Refining a nanobody against Staphylococcus RsfS

The target is the Staphylococcus ribosomal silencing factor RsfS: MQVEQILDIAIKAVESKKAEEVISLNLEGIHDMADYFVICHGSNELQVQAIGRAVKEAADKEGINVSVFEGLNEARWILLDLSGVIVHIFHKDERGYYNIEKLYRDAPMKTYEEAY

The starting nanobody, numbered sequentially along its chain, is: QVQLQESGGGLVQAGGSLRLSCAASGSILRFADVGWYRQAPGKEREFVAGISLLGSTNYADSVKGRFTISRDNAKNTVYLQMNSLKPEDTAVYYCAVGPALGAEPLGRDERRVHYWGQGTQVTVSS

Predicted starting complex, target first:
């Protein structure tokens, strides 16, 4: 499975649980161990957990190896590694510390419009 | 659950050296900025050194030139080399981790820290 297909699966999974401020960063040629970061947040702990579970379930359904799945119980920063697509799911109260403008410096960024 | 474990602390004479290590469960350090903080008895915890995922470093003024932070991503480990130790360096030293979302290392503002280690005692005798 190509990494761009994995990225699409991850994006659709976070969107299925109404993740907010969804972005991707293309790290190819920049980071040794990741092709993409996907970054989003949920409005509360239950939503953050639901987003994390949705990503894990979508990856399992497609047979994608998930080598990292951490932070689910705390629901402040959940991290999943979907074979080089790294998904970061924050509680909204944590998101402000990671000013998205700083993420532009070295990586092409794509934003995903919220339809709701 | 993410667990951070410091090692390498102990008792050393002034002018001596120690190397602290921080190991993490799982692979979180591959995607993290890492820092060292310390707390002396009766004092607030203070920033010591930070290293970003990309290798950028930041040091407290009190340790510049004496301490060196480094990382080995293949071993999932971060180190703090402490040279020319002074009695004032006596403290519990904590490893700290937060998401690597840019080139800026961790610093005095602990709000970026998501996981803390258990701490390791460093005692510098005169």
């Amino acid at each position: 499975m190509q990494v761009e297909q994995i990225l699409d699966i991850a994006i659709k999974a976070v969107e299925s649980k109404k993740a907010e401020e969804v972005i991707s960063l293309n790290l190819e040629g920049i980071h040794d161990m990741a092709d993409y970061f996907v970054i989003c947040h949920g409005s509360n702990e239950l939503q953050v957990q639901a987003i994390g579970r949705a990503v894990k379930e979508a990856a399992d359904k497609e047979g994608i190896n998930v080598s990292v799945f951490e932070g689910l119980n705390e629901a402040r920063w959940i991290l999943l590694d979907l074979s080089g697509v790294i998904v970061h799911i924050f509680h909204k109260d944590e998101r402000g510390y990671y000013n998205i403008e700083k993420l532009y410096r070295d990586a092409p960024m794509k934003t995903y419009e919220e339809a709701y | 659950q993410v667990q951070l474990q410091e090692s390498g602390g102990g008792l050393v004479q002034a002018g001596g050296s120690l190397r602290l290590s921080c190991a993490a469960s799982g692979s979180i350090l591959r995607f993290a900025d890492v820092g060292w903080y310390r707390q002396a008895p009766g004092k607030e915890r203070e920033f010591v050194a930070g290293i970003s995922l990309l290798g950028s470093t930041n040091y407290a003024d009190s340790v510049k030139g004496r301490f060196t932070i480094s990382r080995d991503n293949a071993k999932n480990t971060v180190y703090l080399q402490m040279n020319s130790l002074k009695p004032e360096d006596t403290a519990v030293y904590y490893c700290a981790v937060g998401p690597a979302l840019g080139a800026e290392p961790l610093g005095r503002d602990e709000r970026r820290v998501h996981y803390w280690g258990q701490g390791t005692q460093v005692t510098v005798s005169s």

All structures and binding changes here are computational predictions, not measurements.

Q: The binder's Ile28 in CDR1 and Tyr115 in CDR3 rest against target Trp77, while Arg111 in CDR3 lies on target Tyr97. What does Ile28→Asn/Arg111→Ile/Tyr115→Phe do?

A: Predicted affinity is much lower, so the starting design remains the reference, the best design so far. No reliable binding arrangement emerges. Polar asparagine may suit the tryptophan ring poorly, but the trial cannot separate the three substitutions.

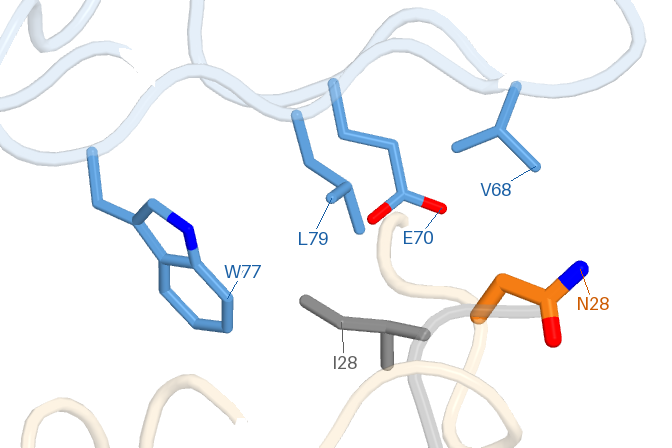
Ile28→Asn near target Val68, Glu70, Trp77 and Leu79, with the old side chain gray, the new one orange and target residues blue. Only one of the repeated predictions is pictured each time, with dashes for its possible hydrogen bonds; some don't hold up in repeat predictions, and the text doesn't count them.

Q: In CDR1, Gly26 grazes target Glu70 and Phe31 sits on target Leu79 and Ile86. Ala103 in CDR3 has no steady partner. How does Gly26→Ser/Phe31→Tyr/Ala103→Glu fare?

A: Computed binding goes up, and all three substitutions enter the reference. Ser26 hydrogen-bonds to target Glu70. Tyr31 keeps the hydrophobic contacts and adds a hydrogen bond to target Asp81, while Glu103 makes no lasting contact. The likely benefit is that two new hydroxyls each find a carboxylate.

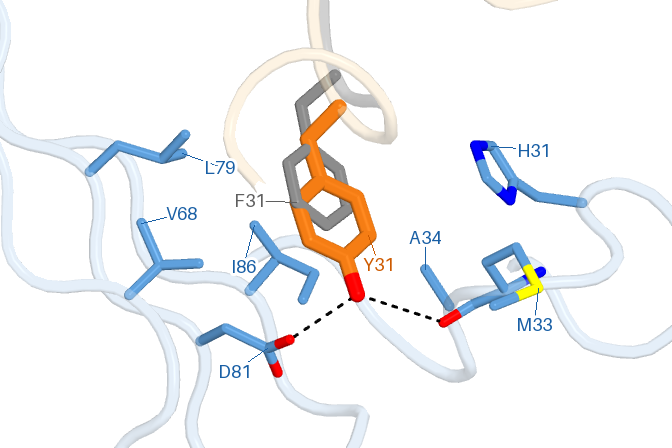
Phe31→Tyr among target Met33, Val68, Leu79, Asp81 and Ile86.

Q: Leu53 in CDR2 touches target His31, and Arg111 lies against target Tyr97. What follows from Leu53→Gln/Arg111→Phe?

A: The pair is expected to help greatly, and both are carried forward. Gln53 hydrogen-bonds to target His31, and Phe111 keeps the contact with target Tyr97. An amide plausibly suits histidine better than leucine does, though neither substitution is tested alone.

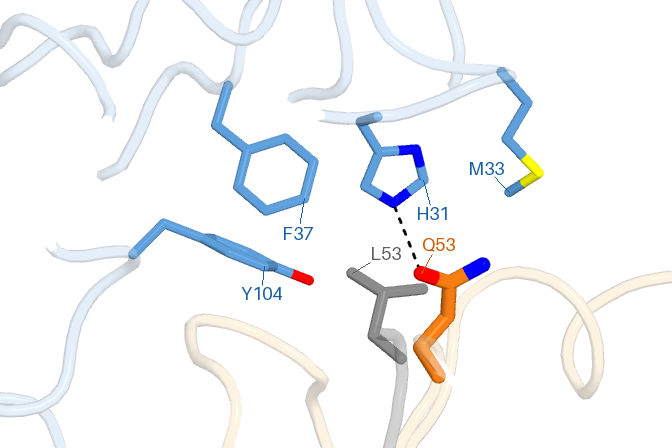
Leu53→Gln beside target His31, Met33, Phe37 and Tyr104.

Q: Ser26 bonds to target Glu70, Gly102 in CDR3 skims target Lys102, Leu103 and Tyr104, and Phe111 meets target Tyr97. What about Ser26→Ala/Gly102→Asp/Phe111→Tyr?

A: This variant is far inferior by the score and is dropped. Ala26 touches target Val68 and Glu70 without the hydrogen bond, Asp102 only brushes target Leu103, and Tyr111 has no steady partner. The binder's Leu101 also loses target Ile39, so replacing glycine may disturb the neighbouring loop.

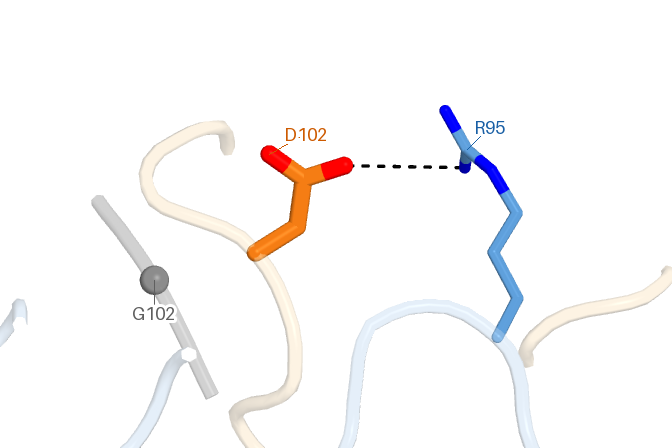
Gly102→Asp with target Arg95, the old binder laid onto the new pose.

Q: Leu101 in CDR3 nestles among target Phe37, Ile39, His88, Phe90, Tyr98 and Leu103, its backbone bonded to that of target Tyr104. Ile28 and Phe111 touch target Trp77 and Tyr97, respectively. What does Ile28→Val/Leu101→Glu/Phe111→Trp bring?

A: It is predicted to be severely damaging, and the reference stands. The nanobody can no longer be placed with confidence. Burying a charge in a largely hydrophobic pocket is the likeliest cause, although the other substitutions may contribute.

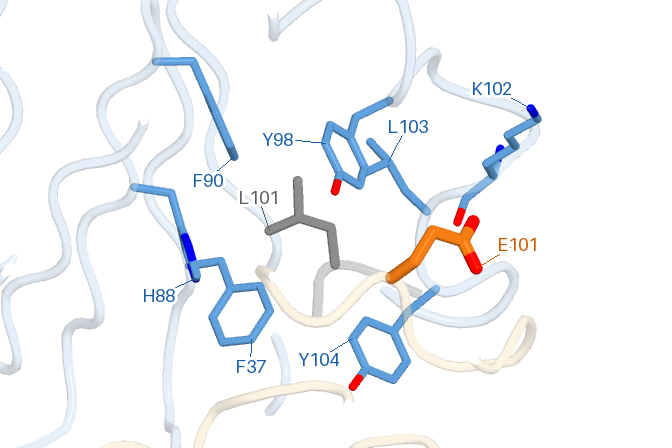
Leu101→Glu laid onto the earlier pose, among target Phe37, His88, Phe90, Tyr98 and Leu103.

Q: With Ser26 bonded to target Glu70 and Ile28 against target Trp77, how does Ser26→Lys/Ile28→Gly compare?

A: Computed binding goes down sharply, and neither is kept. There is no dependable pose to inspect. Lysine could in principle pair with the glutamate, but glycine removes a hydrophobic side chain and may loosen CDR1.

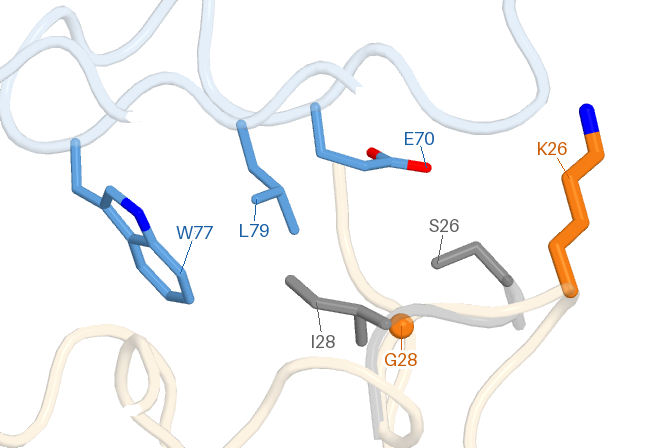
Ser26→Lys/Ile28→Gly laid onto the earlier pose, near target Glu70, Trp77 and Leu79.

Q: Tyr31 now touches target Met33, Val68, Leu79 and Ile86 and bonds to target Asp81, while Gln53 bonds to target His31. What happens when Tyr31→Phe/Gln53→Leu restores the starting residues?

A: Predicted affinity is far lower, so the reference is unchanged. Phe31 still finds hydrophobic partners, but Leu53 merely grazes target Tyr104, and both hydrogen bonds are gone. This suggests that at least one of these polar contacts matters considerably.

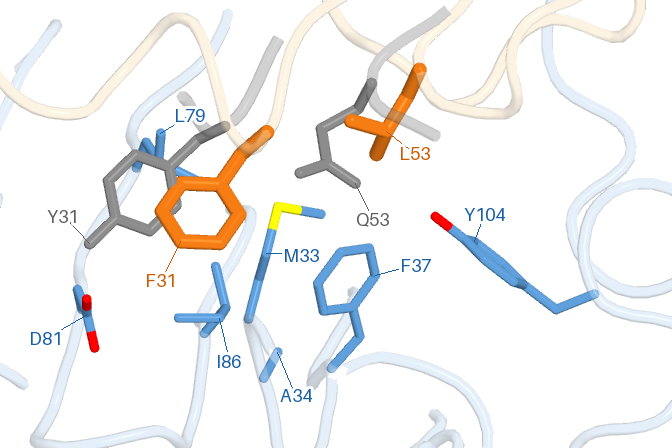
Tyr31→Phe/Gln53→Leu with target Met33, Phe37, Leu79, Asp81, Ile86 and Tyr104.

Q: Tyr31 bonds to target Asp81, Glu103 now leans on target Tyr104, and Arg112 in CDR3 just reaches target Tyr98. What is the effect of Tyr31→Phe/Glu103→Ala/Arg112→Gly?

A: The set is expected to hurt badly and is discarded. The binder shifts, Ala103 has no steady contact, and Gly112 stays marginal. The hydrogen bonds from positions 31 and 53 vanish, and Leu101 loses target Ile39 and His88. Removal of the tyrosine hydroxyl, shared with the previous trial, is a reasonable suspect.

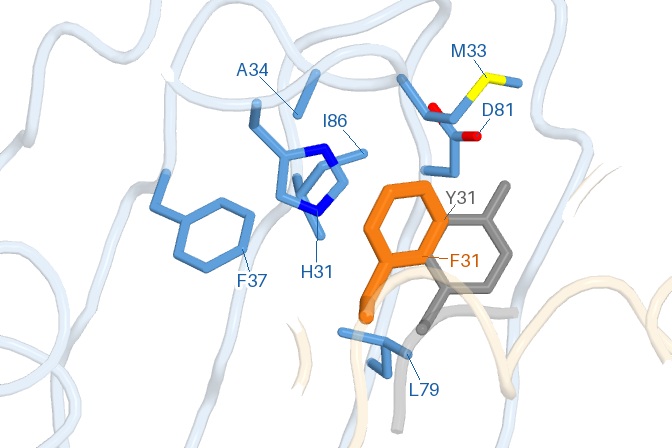
Tyr31→Phe among target His31, Met33, Phe37, Leu79, Asp81 and Ile86.

Q: Arg30 in CDR1 contacts target Met33, Phe111 contacts target Tyr97, and His114 in CDR3 lies against target Arg76 and Trp77. Where does Arg30→Ser/Phe111→Glu/His114→Asp lead?

A: By the score it is much inferior, and the reference holds. Ser30 and Glu111 hardly reach the target. Asp114 forms a salt bridge with target Arg76 but also sits near target Glu94. Lost packing and charge repulsion probably outweigh the new bridge.

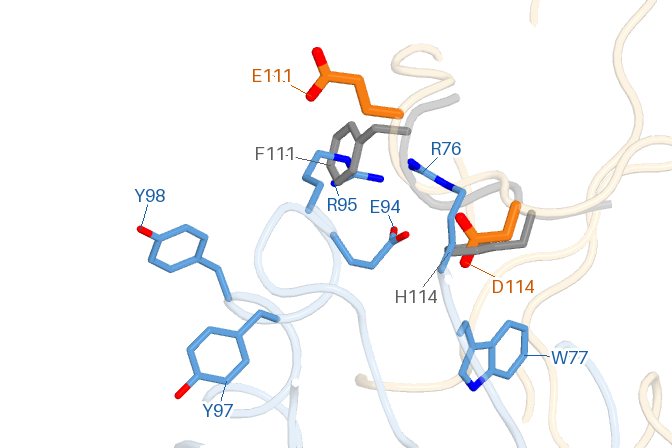
Phe111→Glu/His114→Asp near target Arg76, Trp77, Glu94 and Tyr97.

Q: Ser26, Glu103 and Phe111 meet target Glu70, Tyr104 and Tyr97, respectively. How does Ser26→Arg/Glu103→Trp/Phe111→Gln turn out?

A: Computed binding goes down steeply, and nothing is carried forward. Arg26 makes a salt bridge with target Glu70 and Gln111 stays on target Tyr97, but the pose moves and Trp103 only skims target Leu103. The bulkier residues may fit poorly, though the contacts do not explain so large a drop.

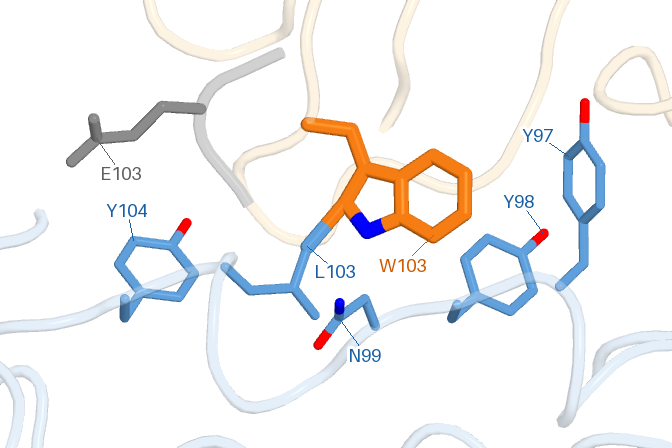
Glu103→Trp near target Tyr97, Tyr98, Leu103 and Tyr104.

Q: Ser27 in CDR1 brushes target Ser67 and Val68, Leu101 fills its hydrophobic pocket, and Glu103 rests on target Tyr104. What comes of Ser27→Gly/Leu101→Thr/Glu103→Ile?

A: The combination is predicted to be very damaging and is set aside. In a shifted pose, Thr101 retains only target Tyr98, Ile103 lacks a steady partner, and Gly27 remains peripheral. The binder's Tyr31 also loses packing. Threonine seems too short and polar for the pocket.

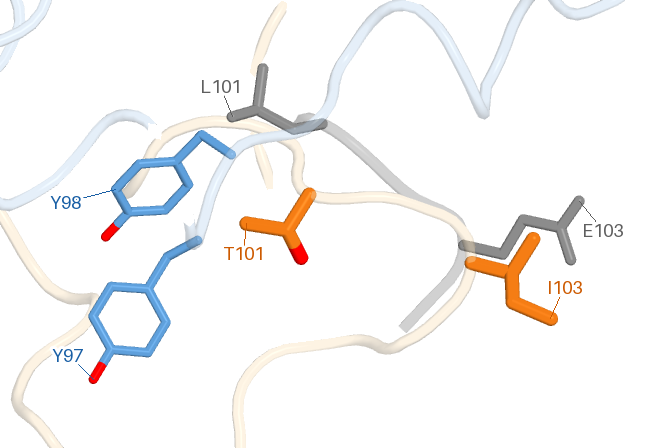
Leu101→Thr/Glu103→Ile with target Tyr97 and Tyr98, the old binder laid onto the new pose.

Q: Ser26 bonds to target Glu70, Gly102 skims target residues 102 to 104, and Glu103 touches target Tyr104. What does Ser26→Tyr/Gly102→Leu/Glu103→Val change?

A: Predicted affinity is much lower, leaving the reference in place. Tyr26 touches target Glu70 without a hydrogen bond, Leu102 finds no stable partner, and Val103 moves to target Lys102 and Leu103. As the binder shifts, Gln53 trades target His31 for Tyr104. Positions 26 and 102 may have little use for bulk.

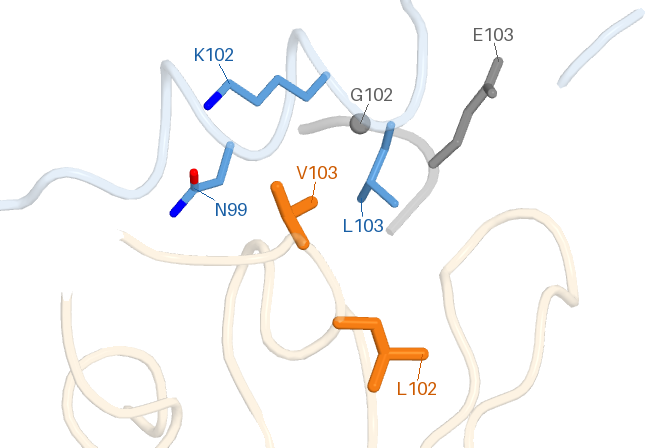
Gly102→Leu/Glu103→Val with target Asn99, Lys102 and Leu103, the old binder laid onto the new pose.

Q: In CDR3, Arg108 has no steady contact, Phe111 lies on target Tyr97, and Arg112 grazes target Tyr98. How does Arg108→Glu/Phe111→Arg/Arg112→Gly fare?

A: It is superior by the score and becomes the reference. Arg111 keeps the contact with target Tyr97, while Glu108 and Gly112 make little or none. Nearby, the binder's Asp109 gains target Tyr97, and its His114 leaves target Arg76 and hydrogen-bonds to target Tyr98. The benefit may be indirect, through the way the loop settles. Phenylalanine at 111 is evidently dispensable here.

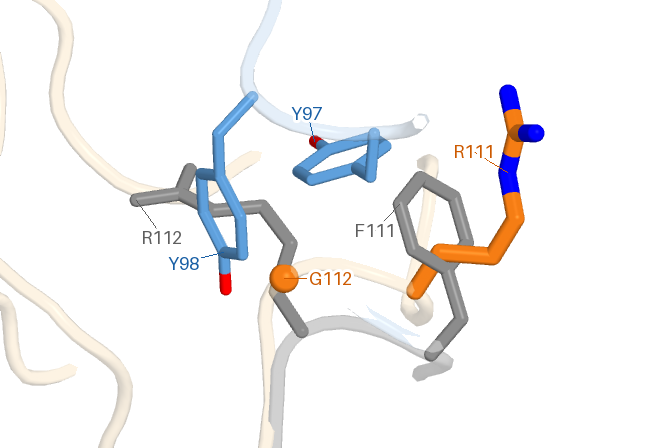
Phe111→Arg/Arg112→Gly beside target Tyr97 and Tyr98.

Q: Leu54 in CDR2 touches target His31 and Tyr104, Leu101 occupies its pocket, and Gly102 now shares a backbone hydrogen bond with target Lys102. What about Leu54→Phe/Leu101→Tyr/Gly102→Ser?

A: These substitutions are expected to hurt greatly and are not kept. The pose changes, with Phe54 on target Leu103 and Tyr104. Tyr101 bonds to target Tyr97 and touches Tyr98 but misses the rest of the pocket, and the backbone bonds from 101 and 102 disappear. Tyrosine is probably too large to sit where leucine does.

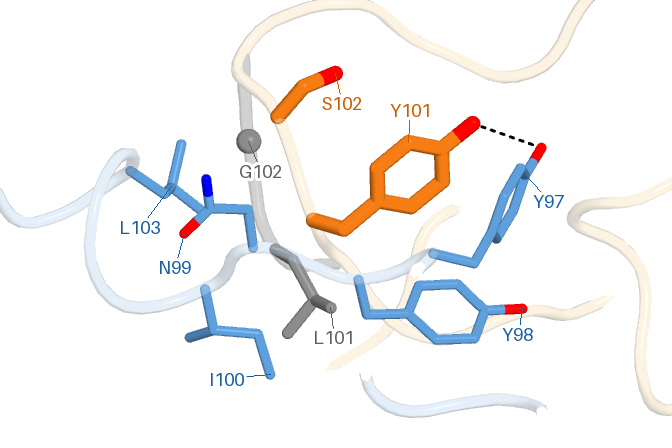
Leu101→Tyr/Gly102→Ser with target Tyr97, Tyr98 and Leu103, the old binder laid onto the new pose.

Q: Pro99 in CDR3 sits against target Trp77, Phe90 and Tyr98. Glu103 touches target Tyr104, close to the like charge of target Asp106. What results from Pro99→Met/Glu103→Met?

A: Computed binding goes down a long way, and the reference stays. Met99 keeps proline's partners, and Met103 touches target Leu103 and Tyr104. However, the binder loses the backbone bonds from Leu101 and Gly102 and the hydrogen bond from His114. Proline's rigidity may hold CDR3 in the shape these bonds need.

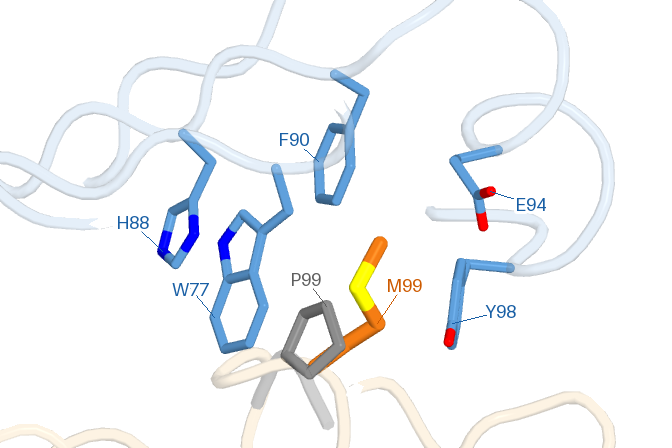
Pro99→Met among target Trp77, His88, Phe90, Glu94 and Tyr98.

The best design overall carries Gly26→Ser/Phe31→Tyr/Leu53→Gln/Ala103→Glu/Arg108→Glu/Arg112→Gly, and its predicted affinity is far higher than that of the start.

Its sequence is: QVQLQESGGGLVQAGGSLRLSCAASSSILRYADVGWYRQAPGKEREFVAGISQLGSTNYADSVKGRFTISRDNAKNTVYLQMNSLKPEDTAVYYCAVGPALGEEPLGEDERGVHYWGQGTQVTVSS

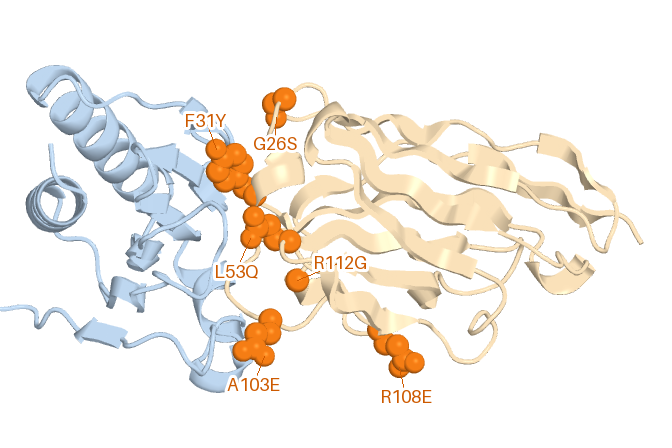
The final complex, with the target pale blue, the binder pale orange and side chains that differ from the start as orange spheres.

The predictions favor a binder anchored by Leu101 in the pocket around target Phe37, Phe90 and Tyr98, with rigid Pro99 and small Gly102 nearby and backbone bonds to target Lys102 and Tyr104. Target Trp77 is covered by the binder's Ile28, Pro99, His114 and Tyr115. Around this core, the favored designs use neutral hydrogen-bonding side chains: Ser26 for target Glu70, Tyr31 for target Asp81 and Gln53 for target His31. They keep Glu103 against target Tyr104 and accept arginine or phenylalanine at 111 against target Tyr97.

Because the substitutions come in groups, each preference is an inference. With that caution, the predictions argue against charged, small polar or oversized residues at binder position 101, side chains at 102, shrinking Ile28 and removing the Tyr31 hydroxyl. They also disfavor gaining a salt bridge at the cost of existing packing.